# Side-chain replacements in a minibinder against sporulation initiation phosphotransferase F

The target is sporulation initiation phosphotransferase F from Nitrososphaeria.

Target sequence: MSSSSDKSIIIVDDEIELADLFKEFLKKEGFNAISFTDPIMALEYFRETSGKHSLIITDMRMPDINGIDLAKNIREINNEIKIFLMTAFDAKDLKDHENFKIARIDRIIQKPIRFPDLREMINDAWKK

Starting binder sequence: GITKEELKELADLKRKYADQKGELARMAAAAYINFLKAEDDEAEKKYAREAISLYKEIRKALQ

Backbone model:
Amino acid sequence: MSSSSDKSIIIVDDEIELADLFKEFLKKEGFNAISFTDPIMALEYFRETSGKHSLIITDMRMPDINGIDLAKNIREINNEIKIFLMTAFDAKDLKDHENFKIARIDRIIQKPIRFPDLREMINDAWKK
Amino acid sequence: GITKEELKELADLKRKYADQKGELARMAAAAYINFLKAEDDEAEKKYAREAISLYKEIRKALQ
């Protein structure tokens, strides 16, 4: 199995304490992780670094643009990156969102997420 | 350990009340962080129930 230390994860969550917590957990697990509380800054960073990242984990509800709209913008740059969407909303309501199909979300994660489950989901997404 | 119903209740309460300010809100956020960081079932259940209780106190204060 290839080392997960060669893969980079972007975390987008407008709650600074959660963004930091997810980043530190992922680093402890051996992943390269960077976090953003501002989805616009995350998108700008991704635009300049898209070839270096394998996974984006974004919260659904954020100021300015939501996680589905962020994912749509990411797909305009990189159609192969894995995208996880964390939400407290019913997944059915997300599928009715205007941009949901274009966003091509690889996994919808119901909050609250438990960290062992997150680790398993990440490892499953990178298996081939 | 913590039930699916408790997890859903915590998620719903946090969604509704996490933007509040003040001491109760800080305590609820801390309990939620401790719940996420818990390394055994007893700690996870304790902090989840604490977070639920604190978010309910916020709800009561707003009524």
């Amino acid at each position: 199995m290839s080392s997960s230390s060669d893969k980079s994860i972007i975390i987008v969550d407008d709650e600074i304490e959660l963004a930091d917590l997810f980043k530190e957990f992922l680093k402890k697990e051996g992943f390269n992780a960077i976090s953003f509380t501002d989805p616009i800054m995350a998108l700008e960073y991704f635009r300049e670094t898209s070839g270096k990242h394998s996974l984006i984990i974004t919260d659904m509800r954020m100021p300015d643009i939501n996680g589905i709209d962020l994912a749509k913008n990411i797909r305009e740059i990189n159609n192969e990156i894995k995208i996880f969407l964390m939400t407290a909303f019913d997944a059915k309501d997300l599928k009715d969102h205007e941009n949901f199909k274009i966003a091509r979300i690889d996994r919808i994660i119901q909050k609250p997420i438990r960290f062992p489950d997150l680790r398993e989901m990440i490892n499953d997404a990178w298996k081939k | 350990g913590i039930t699916k119903e408790e997890l859903k209740e915590l998620a719903d309460l946090k969604r509704k009340y996490a933007d509040q300010k003040g001491e109760l809100a800080r305590m609820a956020a801390a309990a939620y962080i401790n719940f996420l960081k818990a390394e055994d079932d007893e700690a996870e259940k304790k902090y989840a129930r604490e977070a639920i209780s604190l978010y309910k106190e916020i709800r009561k204060a707003l009524q």

All structures and binding outcomes described here are computed, and none has been measured.

## Round 1: K37->N

Following K37->N, the binder is predicted to bind the target more weakly. In the starting design, K37 on helix 2 only grazes the target's L21. Asparagine is shorter and uncharged, but the variant cannot be placed reliably on the target, so it is unclear which property matters. The starting design remains the parent, meaning the best design so far and the base for the next round.

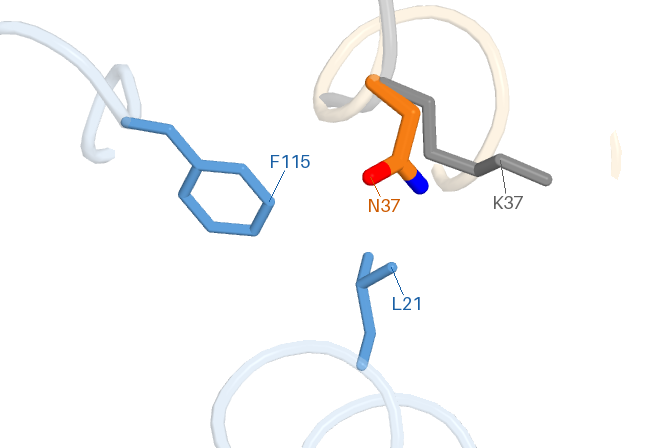
K37->N laid onto the parent's pose near target L21 and F115, with the old side chain gray, the new one orange and the target's residues blue. Throughout, dashed lines are the polar contacts of just the one model drawn; a bond that most other predictions lack is treated as absent in the text.

## Round 2: A18->I/F35->Q

Evaluated with A18->I/F35->Q, the binder has weaker predicted binding than the parent. Its loop residue A18 has no lasting partner, whereas F35 on helix 2 rests against the target's P112. No dependable pose emerges for the variant. Aromatic rings pack well against proline, so a flexible amide may be a poor substitute, although the two replacements cannot be judged separately. Neither is kept.

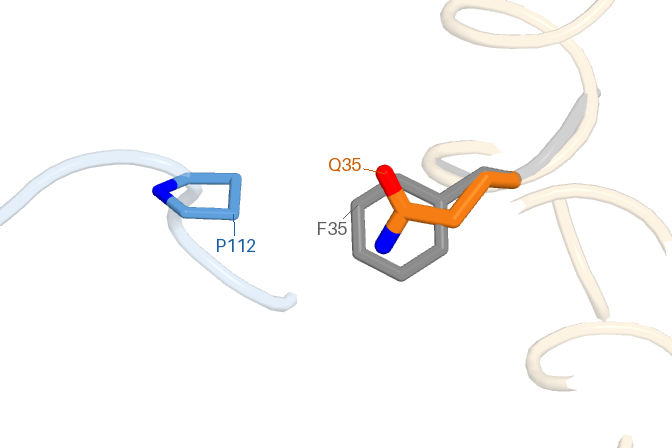
F35->Q laid onto the parent's pose, beside target P112.

## Round 3: A11->F/E39->Q

Carrying A11->F/E39->Q, the modelled complex appears less stable than the parent's. The binder's A11 on helix 1 lies just within reach of the target's A88, K111 and P112, while its loop residue E39 makes no steady contact. A phenyl ring may not fit in the space around the alanine, but the variant's placement is uncertain and the lost charge could also contribute. The parent stands.

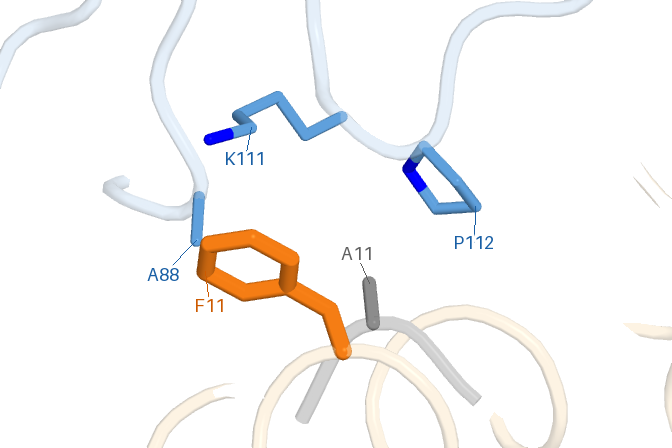
A11->F with target A88, K111 and P112.

## Round 4: L7->R/E44->D

The L7->R/E44->D variant loses predicted affinity. In the parent, L7 on helix 1 sits against the target's P112, and E44 on helix 3 lies along the target's R114 and forms a salt bridge with it. Arginine brings charge to a nonpolar contact, and aspartate shortens the reach of the acid. Either could be costly, and there is no trustworthy pose to tell them apart. Both are dropped.

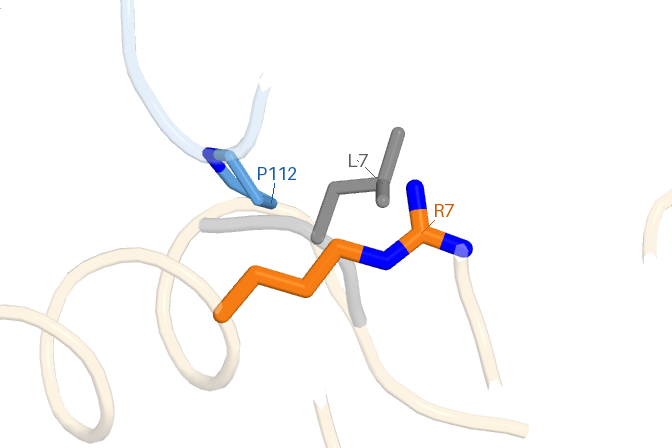
L7->R superimposed on the parent's pose, next to target P112.

## Round 5: R15->E

Once R15->E is introduced, the design is predicted to become a much tighter binder. The binder's R15 on helix 1 holds a positive charge close to the target's R61. Glutamate instead forms a salt bridge with R61, hydrogen-bonds to it through the binder's backbone, and packs against both R61 and the target's A88. The binder's A11 also settles against target K111. Turning repulsion into attraction is the likely source of this large gain, and the variant becomes the parent.

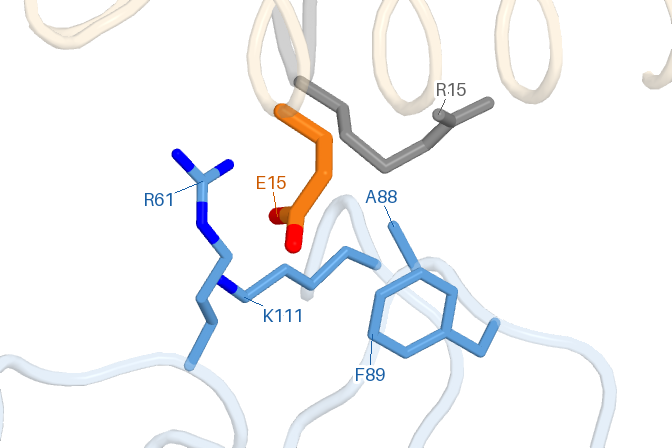
R15->E among target R61, A88, F89 and K111.

## Round 6: L36->M

As a result of L36->M, predicted affinity increases. In the current parent, L36 on helix 2 contacts the target's L21. Methionine lies against the target's F22 and F115, and its backbone hydrogen-bonds to that of F115. An unbranched chain with a polarizable sulfur plausibly suits these aromatic rings better than leucine does.

The wider interface shifts too. Binder L10 gains contact with target P112, and binder F35 with target R114. Packing is lost between binder E15 and target R61, binder Y32 and target L18, and binder I33 and target E17, and the binder's E15 now sits near the like-charged target D59. L36->M is carried forward with R15->E.

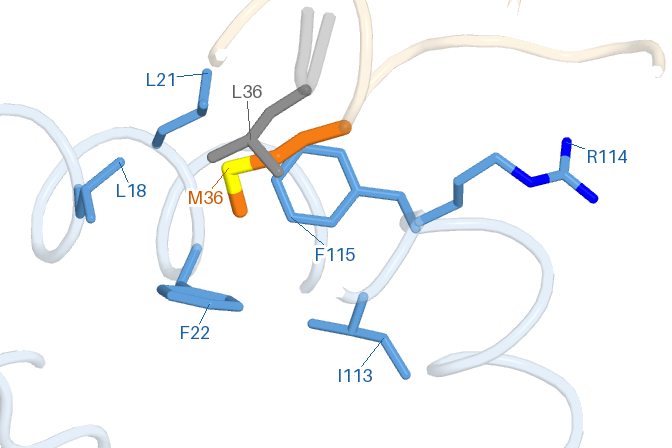
L36->M with target residues including L21, F22 and F115.

## Round 7: D19->E

Following D19->E, the binder is expected to bind about as strongly as before. Its loop residue D19 has no consistent contact with the target. The longer glutamate approaches the target's D14, which is also negative, so it finds no favorable partner but incurs no evident penalty. The parent keeps D19.

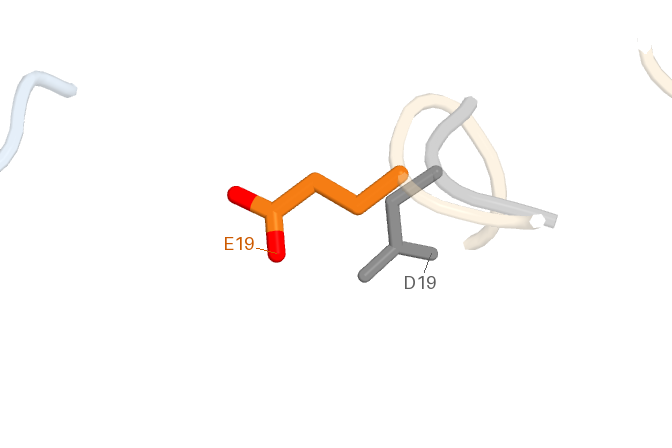
D19->E, with no target residue near enough to be drawn.

## Round 8: D40->E

Evaluated with D40->E, the binder shows far weaker computed binding than the parent. D40 sits in the binder's loop between helices 2 and 3 and only brushes the target's R114. Glutamate preserves the charge and adds just a methylene, yet the variant has no reliable bound arrangement. So slight a contact does not explain so large a loss. D40 stays.

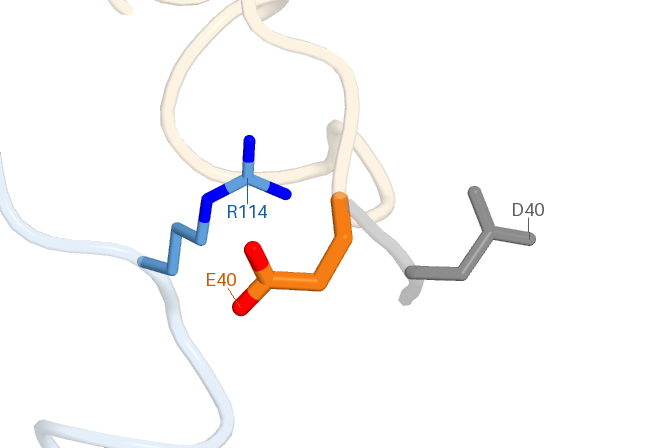
D40->E beside target R114.

## Round 9: D12->L/A18->R

Carrying D12->L/A18->R, the modelled complex appears more stable than the parent's. Position 12 on the binder's helix 1 is only marginally in contact with target A88, whether it holds aspartate or leucine. In the loop, A18 hardly reaches the target's E15, whereas arginine lies against it and forms salt bridges with target D14 and E15. The binder's A11 also gains packing against target A88.

A positive side chain facing this acidic target loop is the most visible explanation, although removing the charge at position 12 may contribute. Both replacements enter the parent.

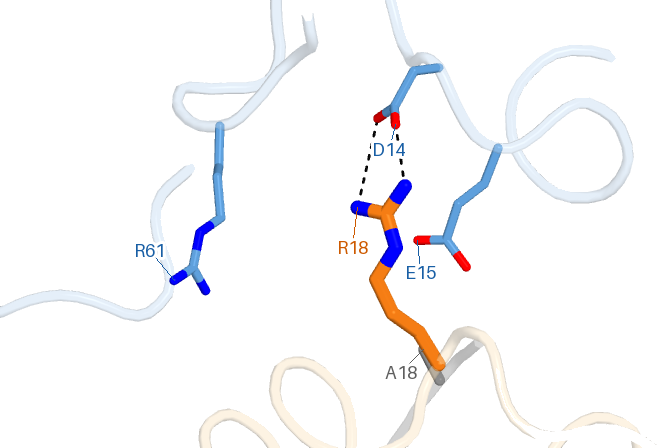
A18->R with target D14, E15 and R61.

## Round 10: R18->K

The R18->K variant roughly keeps its predicted affinity. Lysine retains the salt bridge to target D14 and the packing against target E15, but gives up the salt bridge to the latter. Meanwhile the binder's own E15 shifts its packing from target A88 to target R61. A long, positive side chain that reaches the acidic loop seems sufficient here. The parent retains R18.

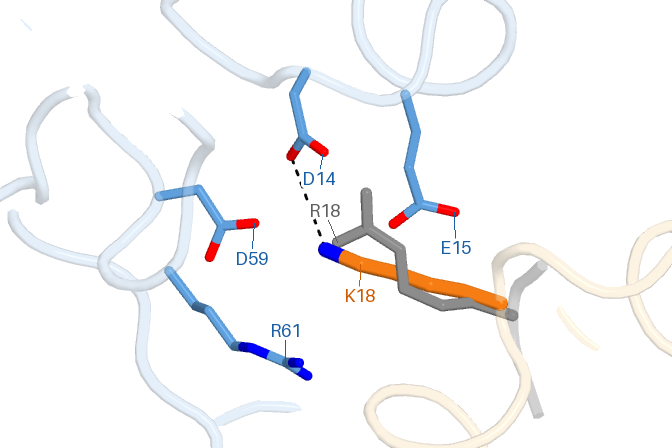
R18->K with target D14, E15, D59 and R61.

## Round 11: A43->S

Once A43->S is introduced, the binder is predicted to be neither appreciably tighter nor weaker. This helix 3 position makes no sustained contact with the target as either alanine or serine, which is consistent with an added hydroxyl making little difference. The replacement is not carried forward.

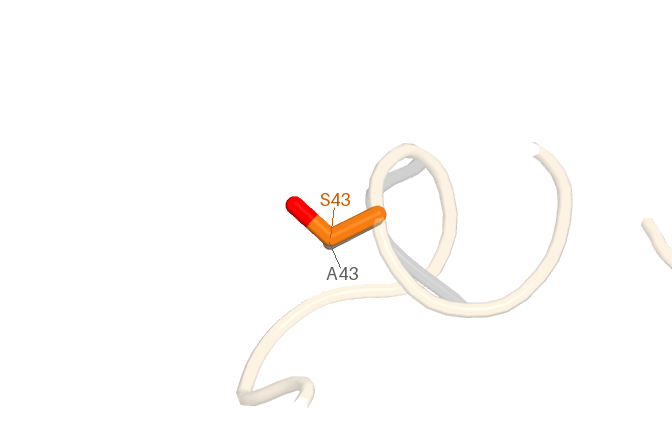
A43->S, with no target residue close enough to show.

## Round 12: K14->N

As a result of K14->N, computed affinity decreases. The binder's K14 on helix 1 forms a salt bridge with the target's E15, while the short, neutral asparagine finds no steady partner. The binder's R18 also rearranges, losing its packing against target E15 and gaining a salt bridge to target D59 and a hydrogen bond to the backbone of target R61. These new contacts apparently do not make up for the missing lysine, and K14 is kept.

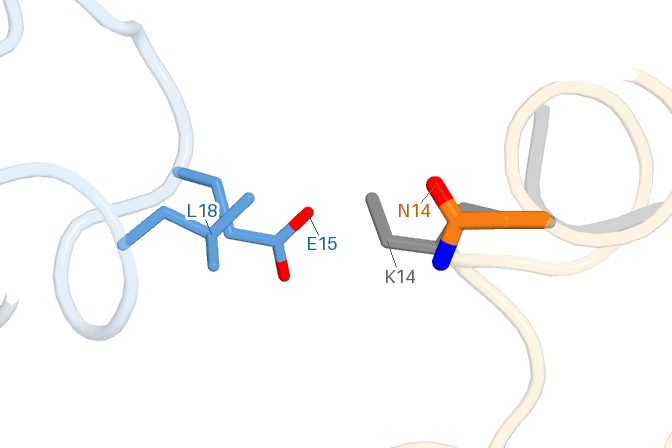
K14->N near target E15 and L18.

## Round 13: F35->H

Following F35->H, the binder is predicted to hold the target about as strongly as before. Its F35 now spans the target's P112, I113 and R114. Histidine keeps P112 and R114 but loses I113, while binder I33 gains contact with target L18 and binder M36 with target L21. A smaller flat ring seems able to do much the same job, perhaps helped by its neighbors. The parent keeps F35.

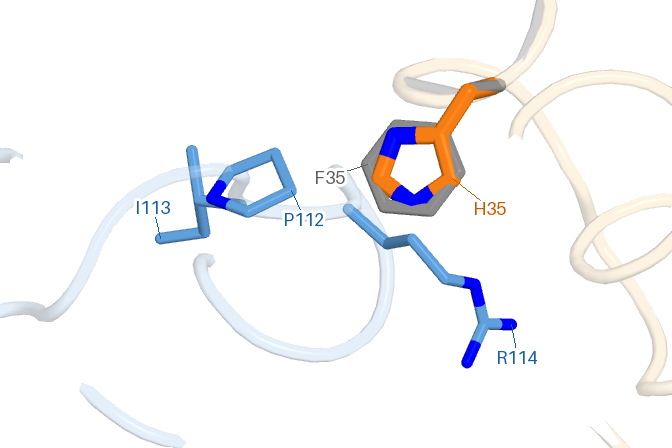
F35->H against target P112, I113 and R114.

## Round 14: A38->G

Evaluated with A38->G, the binder is expected to bind far more weakly than the parent. A38, in the loop after helix 2, hydrogen-bonds through its backbone to the target's R114. Glycine has the same backbone groups but much more freedom, so it may loosen the loop that presents them. This remains an inference, because the variant yields no credible pose. A38 stays.

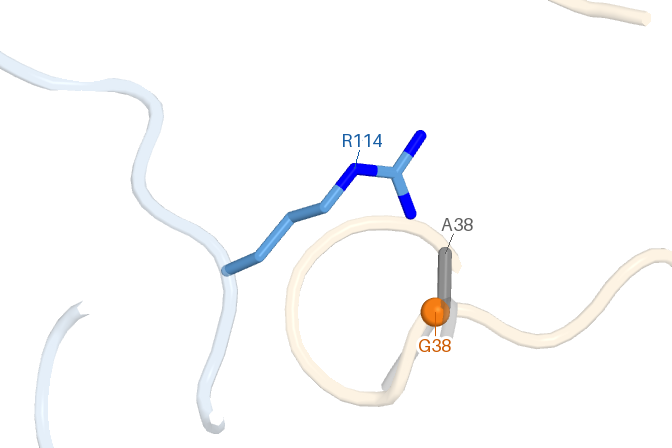
A38->G next to target R114.

## Round 15: F35->W

Carrying F35->W, the modelled complex appears far less stable than the parent's. Tryptophan contacts target P112, I113 and R114, just as phenylalanine does, and the binder's A11 moves its packing from target A88 to P112. The contacts alone do not account for the loss. Since histidine is tolerated, the larger ring system may be too bulky to let the binder seat properly. The parent is unchanged.

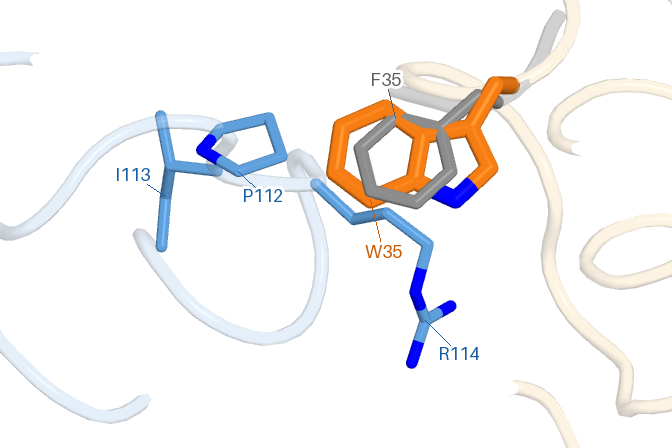
F35->W against target P112, I113 and R114.

## Round 16: L12->A

The L12->A variant keeps about the same predicted affinity. The binder's L12 only skims target A88, and alanine makes no regular contact. The leucine side chain therefore seems to add little in round 9, which points toward A18->R, though a benefit from removing D12 is not excluded. L12 remains in the parent.

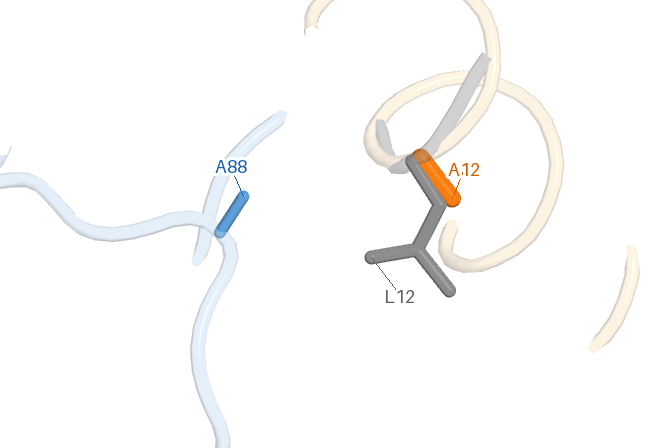
L12->A near target A88.

## Round 17: K14->R

Once K14->R is introduced, the design is predicted to become a much weaker binder. Arginine preserves the salt bridge to target E15, but packing is lost between binder L10 and target P112, binder I33 and target L21, and binder F35 and target R114. The binder's R18 gains a salt bridge to target D59 and a hydrogen bond to the backbone of target R61, while coming close to that arginine's positive charge.

Together with K14->N, this suggests that the position needs both the charge and the shape of lysine, with the broader guanidinium group disturbing the fit elsewhere. K14 stays.

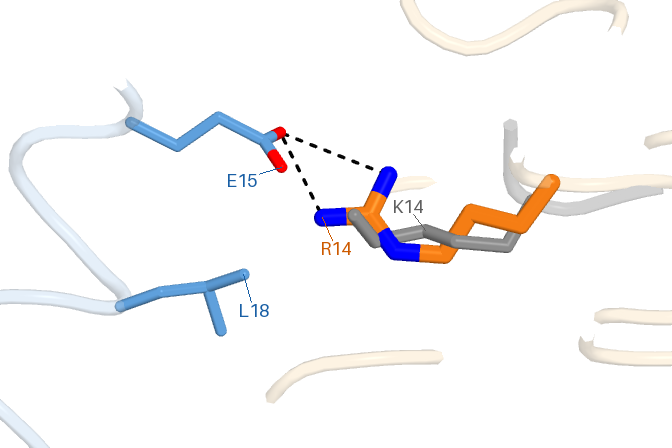
K14->R near target E15 and L18.

## Round 18: L10->W/A11->L

As a result of L10->W/A11->L, predicted affinity decreases sharply. On helix 1, tryptophan keeps position 10 against target P112, and leucine at 11 adds P112 to the existing contacts with target A88 and K111. Binder Y32 regains target L18, but binder E15 loses its packing against target A88 and its salt bridge to target K111. The added bulk may push that glutamate away from its partners, though neither replacement is tested alone. Both are dropped.

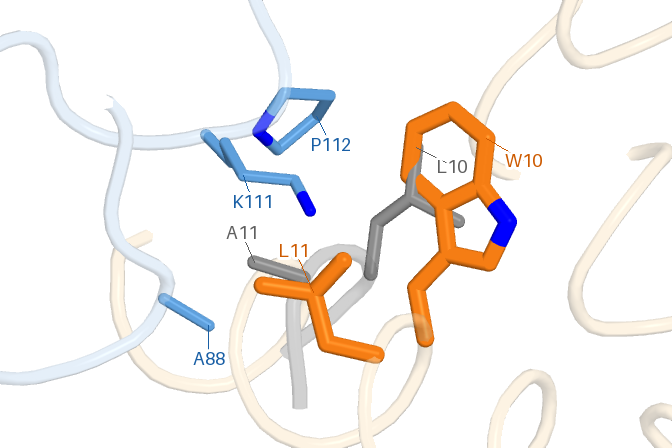
L10->W/A11->L with target A88, K111 and P112.

## Round 19: E39->F

Following E39->F, the binder is predicted to bind far more weakly. Its loop residue E39 makes only glancing contact with target R114 and P116, and the variant cannot be positioned with confidence. Losing a negative charge near that arginine or disturbing the loop with a large ring could be responsible, but the contacts do not settle it. The parent keeps E39.

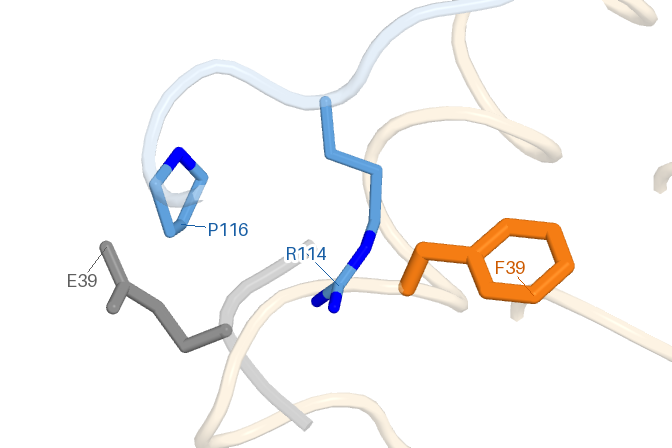
E39->F laid onto the parent's pose, near target R114 and P116.

## The resulting design: D12->L/R15->E/A18->R/L36->M

The best design overall is the parent established in round 9. Its predicted binding is far stronger than that of the starting design, and its interface is modelled with confidence.

Final binder sequence: GITKEELKELALLKEKYRDQKGELARMAAAAYINFMKAEDDEAEKKYAREAISLYKEIRKALQ

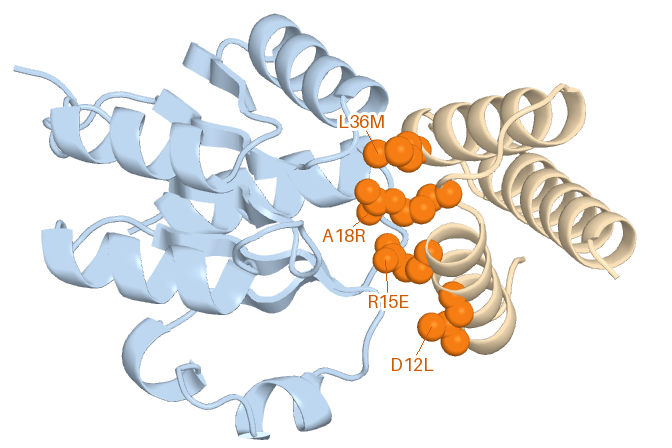
The whole final complex, with the target pale blue, the binder pale orange and the side chains that differ from the start shown as orange spheres.

## What this target wants from a binder

The predictions favor matched charges along helix 1 and the loop after it. Binder position 15 does much better as glutamate than as arginine, facing the target's R61 and K111. The target's acidic D14 and E15 are best met by lysine at binder position 14 and by arginine or lysine at 18.

They also favor nonpolar side chains of moderate size around the target's P112, which is covered by binder L7, L10, Y32 and F35. Position 35 accepts phenylalanine or histidine. Methionine is preferred to leucine at 36, against target F22 and F115, flanked by binder I33 on target L21 and binder K37 on target F115. A small alanine at 11 fits against target A88 and K111. The target's R114 is held by binder F35, the backbone of A38 and a salt bridge from E44.

The predictions argue against asparagine or arginine at binder position 14, tryptophan at 35 and asparagine at 37. Extra bulk at 10 and 11 and the L7->R/E44->D combination also look unfavorable, although that evidence comes only from paired replacements. The binder's loop from 38 to 40 is best left alone, since A38->G, E39->F and D40->E each cause a large predicted loss despite the loop's modest contact with the target. Positions 12, 19 and 43 tolerate the single replacements tried there and appear to offer more freedom.